# Designing a minibinder for small ribosomal subunit protein uS10

The target is small ribosomal subunit protein uS10.

Target sequence: MAFVTKLTFQSGDKAVLDRVVDDLKQFVERKGAECRGPHSDQPKQVSVPQYRTLQPGDQFSSWSYPVYTRRLEIHGADQIAREVGLKEFPDSVHLEIEVEQKKPLGHRR

Starting binder: GNYSDAKIRITDLRGNRAYLEYDADGRPYGVVEKDGRVVRVFPNLPLRTSEDLAATISLFFDALEELNQ

Here is the predicted structure of the unmutated complex.
């Protein structure tokens, strides 16, 4: 059986995000899995209205901050996804996990 | 859909699915679907720690493996 585990990491902290993703990639490769990526999505700008104590004539434009996304794709046995679940990630990093079973090569039907 | 929006989701070759859902109170539970039918529901999943996440993933794989035997 072969599985593909797709990981999506998101954070506003680019330095932390890149460290976490690089460390995980090295971890899974040391376990013998094929790891593709990291793939970087275009940063998504999240807009937040700027706000102060209101006085006559005070007006501030909205400000925004980037949210970065990194994707890894791991090919191997399903136990790799379980081992990824054991990793501790900083609170600033959001993780989504999708696992999909692959069909064997050479199947003709 | 609930599966496609799940933060943890697994699909096997036969189309069976295991995925995370949250109830109205925000409590996580697991769902296993086969042929469009719910086969197992895992109420009160603990998702507070990384150890709980690993246990949840393992539970989902085990449930799917049992369905494929």
């Amino acid at each position: 059986m072969a599985f593909v585990t797709k990981l999506t990491f998101q954070s506003g902290d680019k330095a932390v995000l890149d460290r976490v993703v690089d460390d995980l990639k090295q971890f899974v490769e040391r376990k013998g899995a094929e790891c593709r990526g990291p793939h970087s999505d275009q940063p998504k700008q999240v807009s937040v209205p700027q706000y102060r104590t209101l006085q006559p004539g005070d007006q501030f434009s909205s400000w925004s901050y980037p949210v970065y996304t990194r994707r890894l794709e791991i090919h191997g046995a399903d136990q790799i996804a379980r081992e990824v679940g054991l990793k501790e990630f900083p609170d600033s990093v959001h993780l989504e996990i999708e696992v999909e079973q692959k069909k064997p090569l050479g199947h003709r039907r | 859909g609930n599966y496609s929006d799940a933060k943890i989701r697994i699909t096997d070759l036969r189309g069976n699915r295991a995925y995370l859902e949250y109830d109205a109170d925000g409590r996580p539970y697991g769902v296993v679907e086969k042929d469009g039918r719910v086969v197992r529901v895992f109420p009160n999943l603990p998702l507070r720690t990384s150890e709980d996440l690993a246990a949840t993933i393992s539970l989902f794989f085990d449930a799917l493996e049992e369905l494929n035997q």

All structures and outcomes here are computed from models of the binding interface, not measured.

## The binder's first strand

Problem: For predicted binding, is R9S an upgrade or a downgrade?

Solution: An upgrade. Binder Arg9 forms a salt bridge with target Glu98 and backbone hydrogen bonds with target Ile97 and Val99. Serine gives up the bridge but keeps the backbone pairing. Elsewhere, binder Gly1, Asp5 and Ser58 gain hydrogen bonds to target Phe89, His94 and Arg82, respectively, so a smaller side chain may let the binder settle better. This variant becomes the baseline, the best design so far, on which further edits are made.

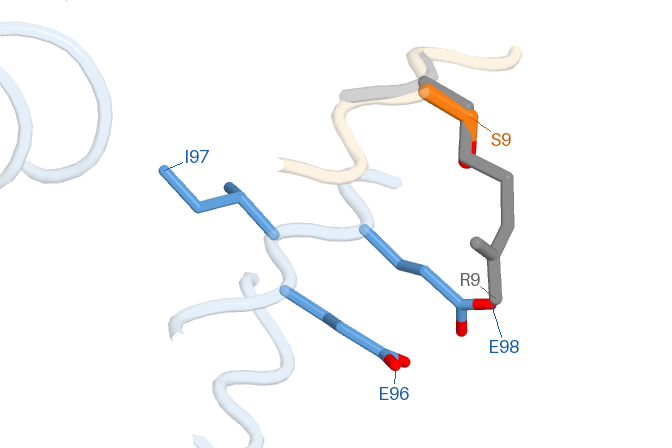
R9S beside target Glu96, Ile97 and Glu98, with the old side chain gray, the new one orange and target residues blue. Throughout, dashed lines are the polar contacts of just the one model drawn; only those that persist from model to model count as bonds in the text.

Problem: After D12T, does predicted binding go down?

Solution: Yes, sharply. Binder Asp12 only grazes target Gln101, yet with threonine there the binder cannot be placed reliably. So slight a contact does not explain the loss. Asp12 stays.

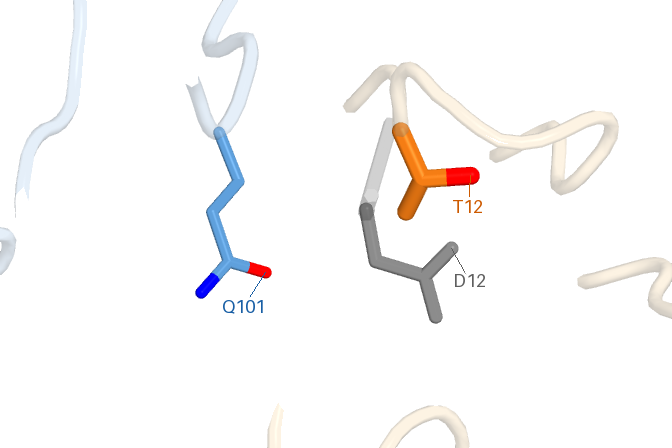
D12T near target Gln101, with the variant laid onto the baseline's pose.

Problem: With S9E, is the binder expected to become less sticky toward the target?

Solution: Yes, less sticky. The backbone still pairs with target Ile97 and Val99, but binder Ser58 loses its hydrogen bond to target Arg82. Glutamate's length, or its negative charge near target Glu98, may be unwelcome. The baseline keeps Ser9.

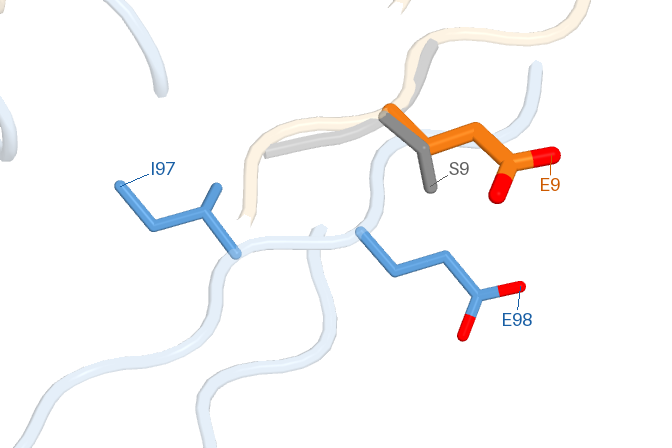
S9E beside target Ile97 and Glu98.

## The binder's helix and N-terminal loop

Problem: Rate D5S, I57S and S58K together as positive, negative or null for predicted affinity.

Solution: Strongly negative, most likely. In the binder's helix, Ile57 rests against target Ala81 and Arg82, whereas serine meets target Gly85. Binder residue 58 trades its hydrogen bond to target Arg82 for a faint touch on Leu86, and loop residue 5 loses its bond to target His94. Less hydrophobic surface and a lysine near an arginine could both hurt, but the trial cannot separate them. The baseline stands.

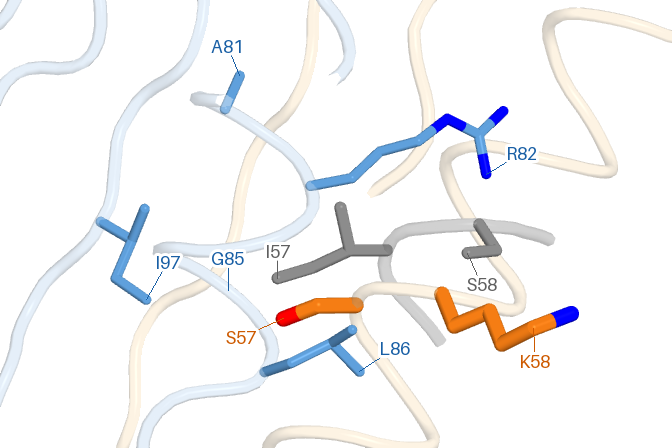
I57S and S58K among target Ala81, Arg82, Gly85, Leu86 and Ile97.

Problem: Is the combination of D5N, A54L and F61D a predicted upgrade or downgrade?

Solution: A large downgrade, with no dependable placement of the binder. In the baseline, Asp5 bonds to target His94, Ala54 lies against target Gly85 and Leu86, and Phe61 nestles among target Phe3, Asp78, Ala81, Arg82 and Val99. Replacing that ring with a charge in partly nonpolar surroundings is a plausible cause, though not an isolated one. None of these edits is kept.

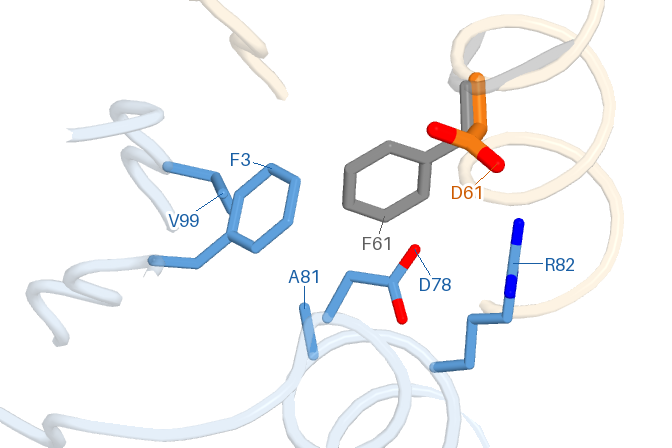
F61D laid onto the baseline's pose, near target Phe3, Asp78, Ala81, Arg82 and Val99.

## The binder's sheet and its neighbors

Problem: Does modelled binding fall after R40D?

Solution: No, it rises instead. Binder position 40, in the fourth strand, has no consistent contact with the target as either arginine or aspartate. Binder Tyr3 does gain packing and a hydrogen bond with target Phe89, but the contacts do not show how a remote charge reversal helps. R40D joins the baseline.

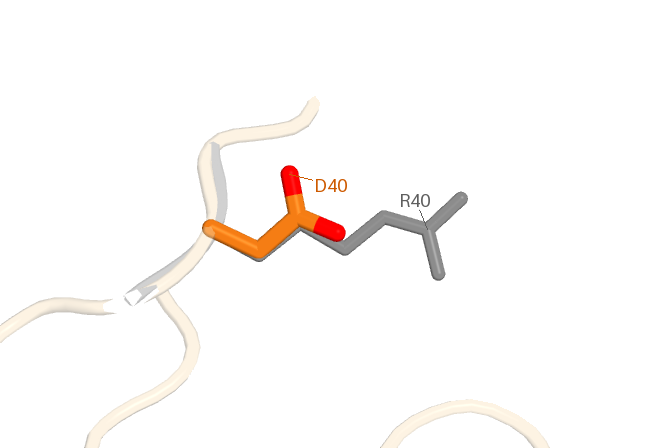
R40D, with no target residue close enough to draw.

Problem: Are D5P, T11F and F61W together predicted to make the binder less sticky?

Solution: Yes, much less, and no trustworthy bound arrangement emerges. In the baseline, Asp5 bonds to target His94, Thr11 pairs its backbone with target Val99 and Gln101, and Phe61 contacts target Phe3, Ala81, Arg82 and Val99. Proline restricts a loop and bigger rings need room, so any of these edits could be responsible. All are dropped.

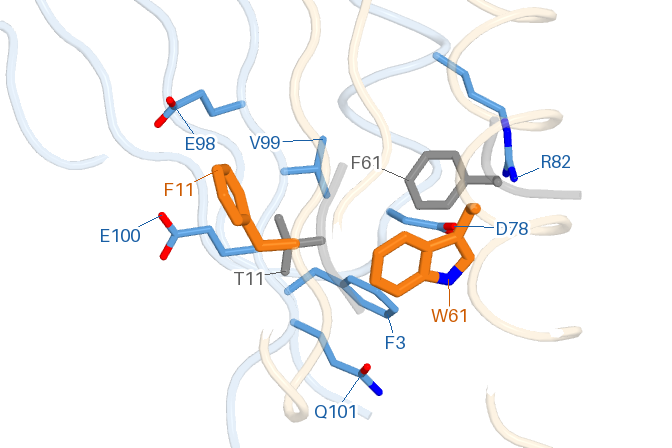
F61W and T11F with target Phe3, Asp78, Arg82 and Glu98 through Gln101.

## Where helix meets helix

Problem: Rate S4A, I57L and S58D together as positive, negative or null for computed affinity.

Solution: Positive, most likely. Binder Asp58 forms a salt bridge with target Arg82, where serine offered a hydrogen bond. Binder Leu57 keeps contact with target Ala81 but not Arg82. In the loop, binder residue 4 gains a backbone hydrogen bond to target His94 and binder Asn2 now pairs with target Val93, while binder Tyr3 leaves target Phe89. The charge pairing looks helpful, but no single edit can take the credit. All three enter the baseline.

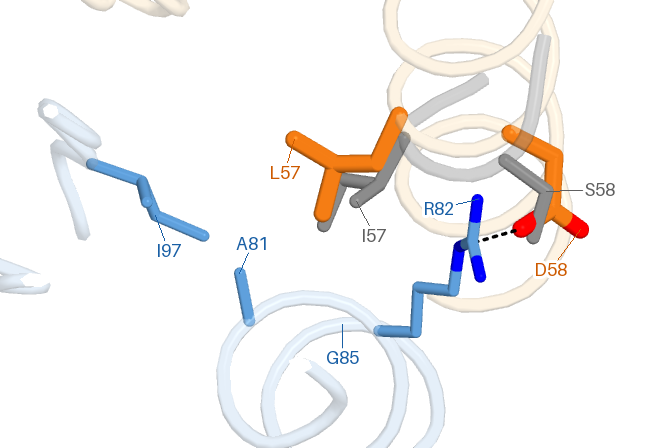
I57L and S58D beside target Ala81, Arg82, Gly85 and Ile97.

Problem: For modelled binding, is L57F an upgrade or a downgrade?

Solution: A large downgrade. Binder Leu57 touches target Ala81, and phenylalanine reaches Arg82 and Ile97 as well. However, binder Asn2 loses its contacts with target Val93, His94 and Leu95. The ring may be too bulky here, shifting the binder at the expense of its N-terminal pairing. Leu57 stays.

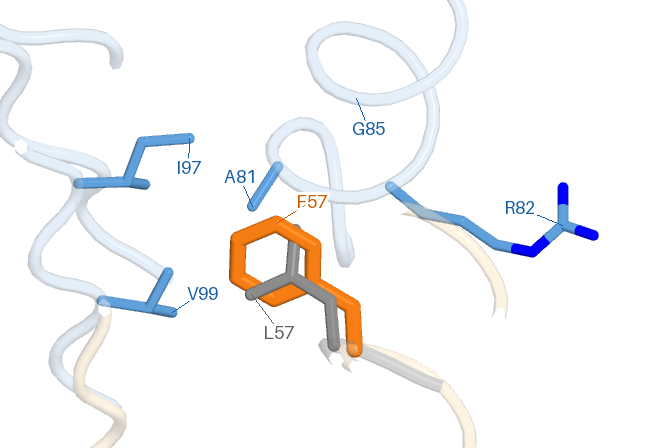
L57F among target Ala81, Arg82, Gly85, Ile97 and Val99.

Problem: After S50R, is binding expected to go down?

Solution: Yes, a long way. Ser50, in the binder's helix, hydrogen-bonds to target Glu88. Arginine makes a salt bridge there and also contacts target Leu86 and Lys87. Meanwhile binder Gly1 and Asn2 lose their backbone pairing with target Phe89 and Val93. Accommodating the long side chain may cost more than its bridge returns, and the baseline keeps serine.

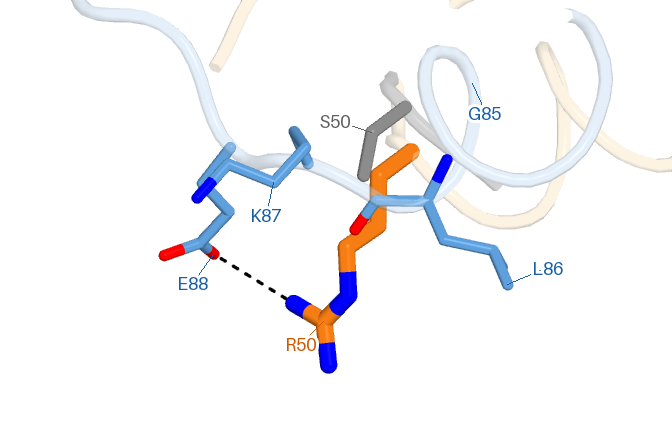
S50R beside target Gly85, Leu86, Lys87 and Glu88.

## Along the target's C-terminal strand and neighboring helix

Problem: Does L13A make the binder less sticky in the prediction?

Solution: No, about equally sticky. Binder Leu13, in the loop after the first strand, lies along target Gln101, Lys102 and Lys103. Alanine loses the lysine contacts but still touches Gln101 and bonds to it through the backbone, suggesting that leucine's extra reach adds little. With no clear gain, Leu13 stays.

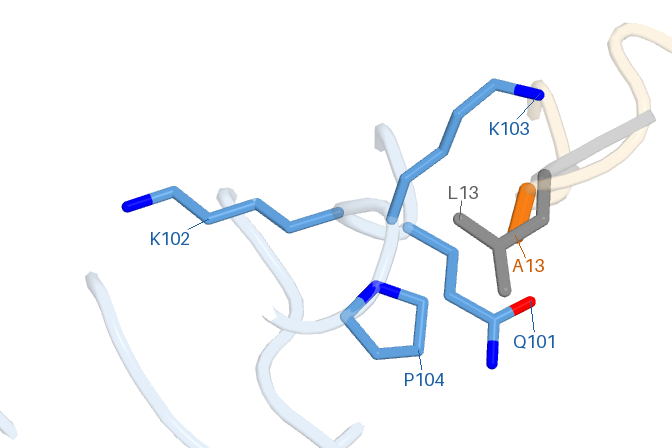
L13A near target Gln101, Lys102, Lys103 and Pro104.

Problem: Rate the set S9Q, S50D and L57Y as positive, negative or null for expected affinity.

Solution: Strongly negative, most likely, and the binder's position becomes uncertain. In the baseline, Ser9 pairs with target Ile97 and Val99, Ser50 bonds to target Glu88, and Leu57 touches target Ala81. Tyrosine may crowd the site as phenylalanine seems to, and aspartate may repel Glu88, but neither effect is isolated. The baseline is unchanged.

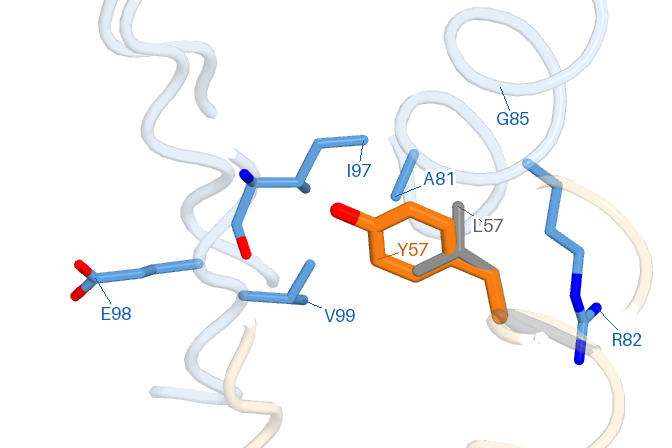
L57Y laid onto the baseline's pose, near target Ala81, Arg82, Gly85 and Ile97 through Val99.

Problem: Do L13M, E51M and L53G add up to a predicted upgrade or downgrade?

Solution: A large downgrade. Binder Leu53 sits against target Gly85 and Ile97, while glycine scarcely reaches Gly85. Binder Met13 lacks the backbone bond to target Gln101, and binder Met51 only brushes target Leu86, where glutamate had no lasting contact. Glycine removes packing and tends to destabilize helices, making it a reasonable but unproven suspect. No edit is carried forward.

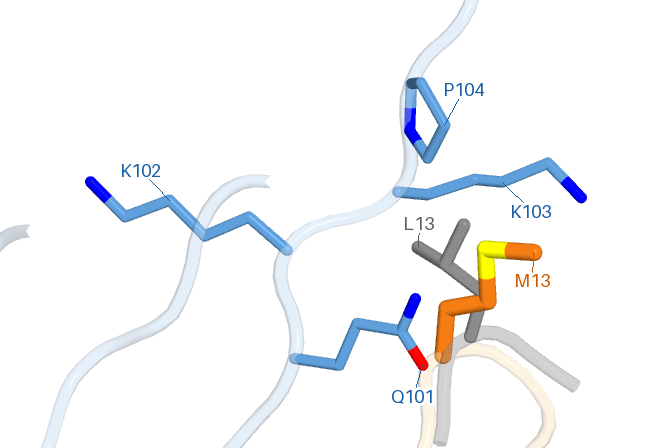
L13M beside target Gln101 through Pro104.

Problem: With L13N, L57N and D62E, does computed binding drop?

Solution: Yes, steeply, leaving no reliable model of the complex. In the baseline, Leu13 lines target Gln101 through Lys103, Leu57 meets target Ala81, and Asp62 lightly touches target Arg82. A polar asparagine may suit the packing site at binder position 57 poorly, though the other edits could contribute. The baseline holds.

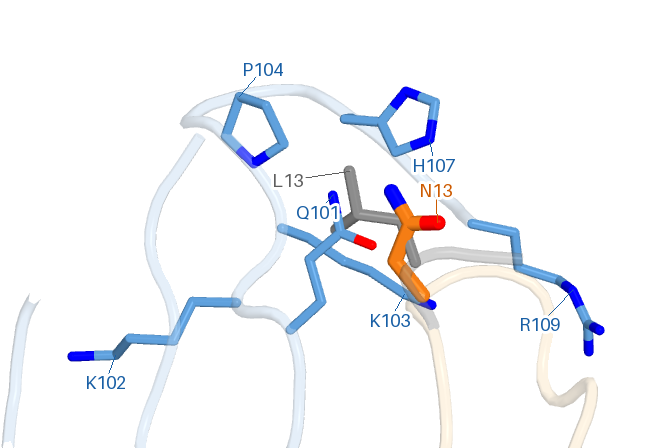
L13N with target Gln101 through Pro104, His107 and Arg109.

Problem: Is a binder carrying I8Y, D12H and L57V expected to be less sticky?

Solution: Yes, far less, and where it would sit is unclear. Baseline residues Ile8 and Leu57 make nonpolar contacts with target Ile97 and Ala81, respectively, while Asp12 skims target Gln101. Tyrosine may overfill its space, and the earlier D12T trial suggests that position 12 is sensitive, but the cause remains open. These edits are set aside.

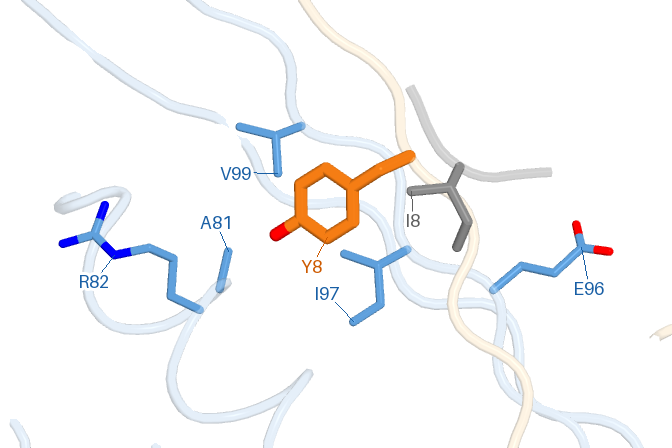
I8Y among target Ala81, Arg82, Glu96, Ile97 and Val99.

Problem: Rate S9Y, L13Q and S50D together as positive, negative or null for modelled affinity.

Solution: Strongly negative, most likely. Binder Tyr9 preserves the strand pairing, but binder Gln13 loses the backbone bond to target Gln101. Binder Asp50 puts a negative charge beside target Glu88 in place of a hydrogen bond, and binder Asn2 unpairs from target Val93 and Leu95. Repulsion and lost backbone bonds may both matter. The baseline remains.

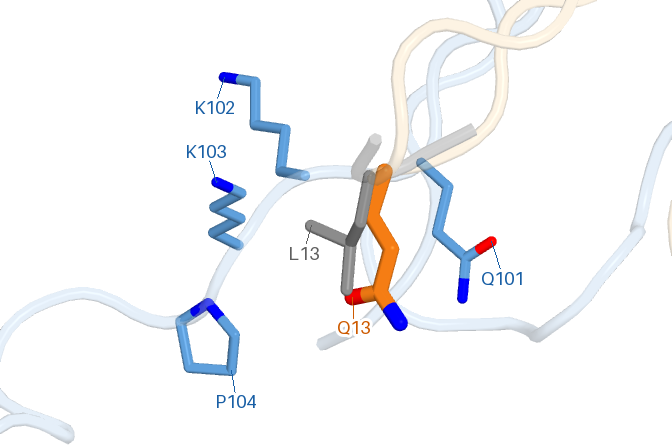
L13Q near target Gln101 through Pro104.

Problem: For predicted binding, is the variant with A6T, K7F and L57I an upgrade or a downgrade?

Solution: A downgrade. Binder Lys7 forms a salt bridge with target Glu98, which phenylalanine cannot do, although backbone pairing with target Ile97 survives. Binder Thr6 adds a hydrogen bond to target Leu95, and binder Ile57 regains contact with target Arg82. Yet binder Asn2 and Tyr3 let go of Leu95, and binder Ile8 leaves Ile97. Losses along the target's strand may outweigh the gains. None of the edits is kept.

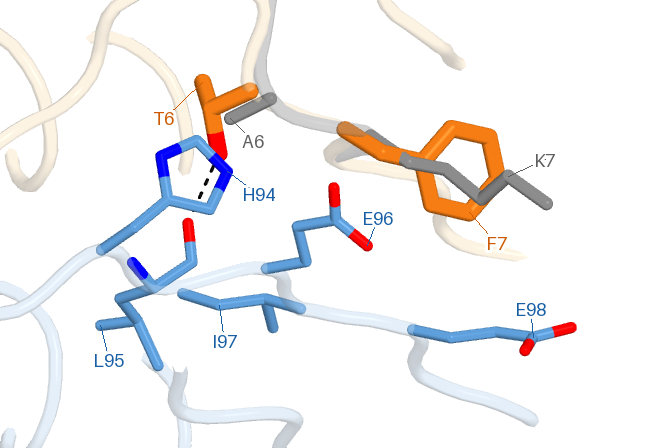
K7F and A6T along target His94 through Glu98.

Problem: After L13S, does predicted binding go down?

Solution: No, it stays about level. Serine keeps the backbone bond to target Gln101 and contact with Gln101 and Lys103, losing Lys102. Binder Leu57 also slips away from target Ala81. As with alanine, a small side chain seems sufficient here. The baseline keeps Leu13.

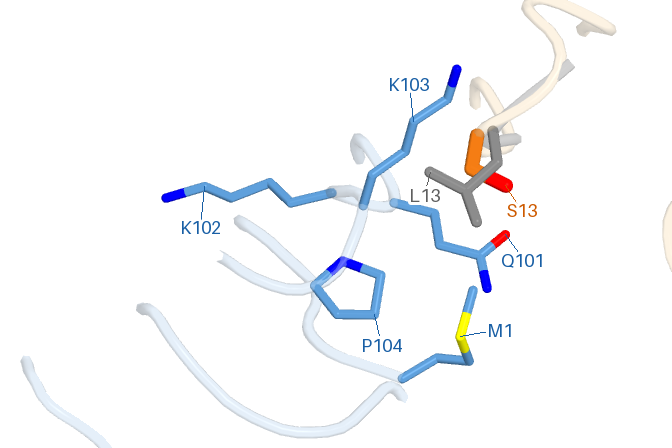
L13S with target Met1 and Gln101 through Pro104.

## The whole interface

The best design carries S4A, R9S, R40D, I57L and S58D. It is predicted to bind far better than the starting binder, and its interface is modelled with confidence.

Final binder: GNYADAKISITDLRGNRAYLEYDADGRPYGVVEKDGRVVDVFPNLPLRTSEDLAATLDLFFDALEELNQ

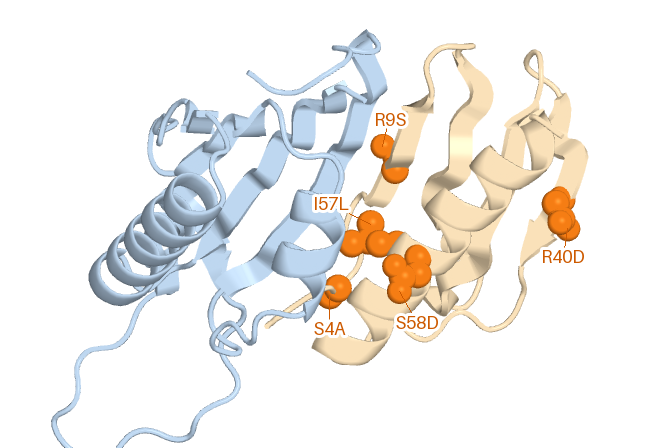
The final complex, with the target pale blue, the binder pale orange and side chains that differ from the start shown as orange spheres.

The predictions favor a binder that pairs its backbone along the target from Phe89 to Gln101, using Gly1, Asn2, Lys7, Ser9 and Thr11. At binder position 9, serine does better than arginine or glutamate. Position 13 accepts leucine, alanine or serine, each retaining the backbone bond to target Gln101. Asp12 is worth keeping and Asp40 is favored, although contacts explain neither preference.

On the binder's helix, the favored design presents nonpolar Leu53, Ala54, Leu57 and Phe61 to the target's helix and adjoining sheet, with Ile8 and Ile10 adding packing from the binder's strand. Polar partners complete the fit: binder Ser50 for target Glu88, binder Asp58 for target Arg82, and binder Lys7 for target Glu98. Most of these positions are not tested individually.

The predictions argue against phenylalanine at binder position 57, arginine at 50 and threonine at 12. Less directly, combined edits caution against polar residues at 57, glycine at 53, aspartate at 50 and replacing Phe61. Extra local contacts can accompany weaker predicted binding, so judge a larger side chain also by whether the N-terminal backbone pairing survives it.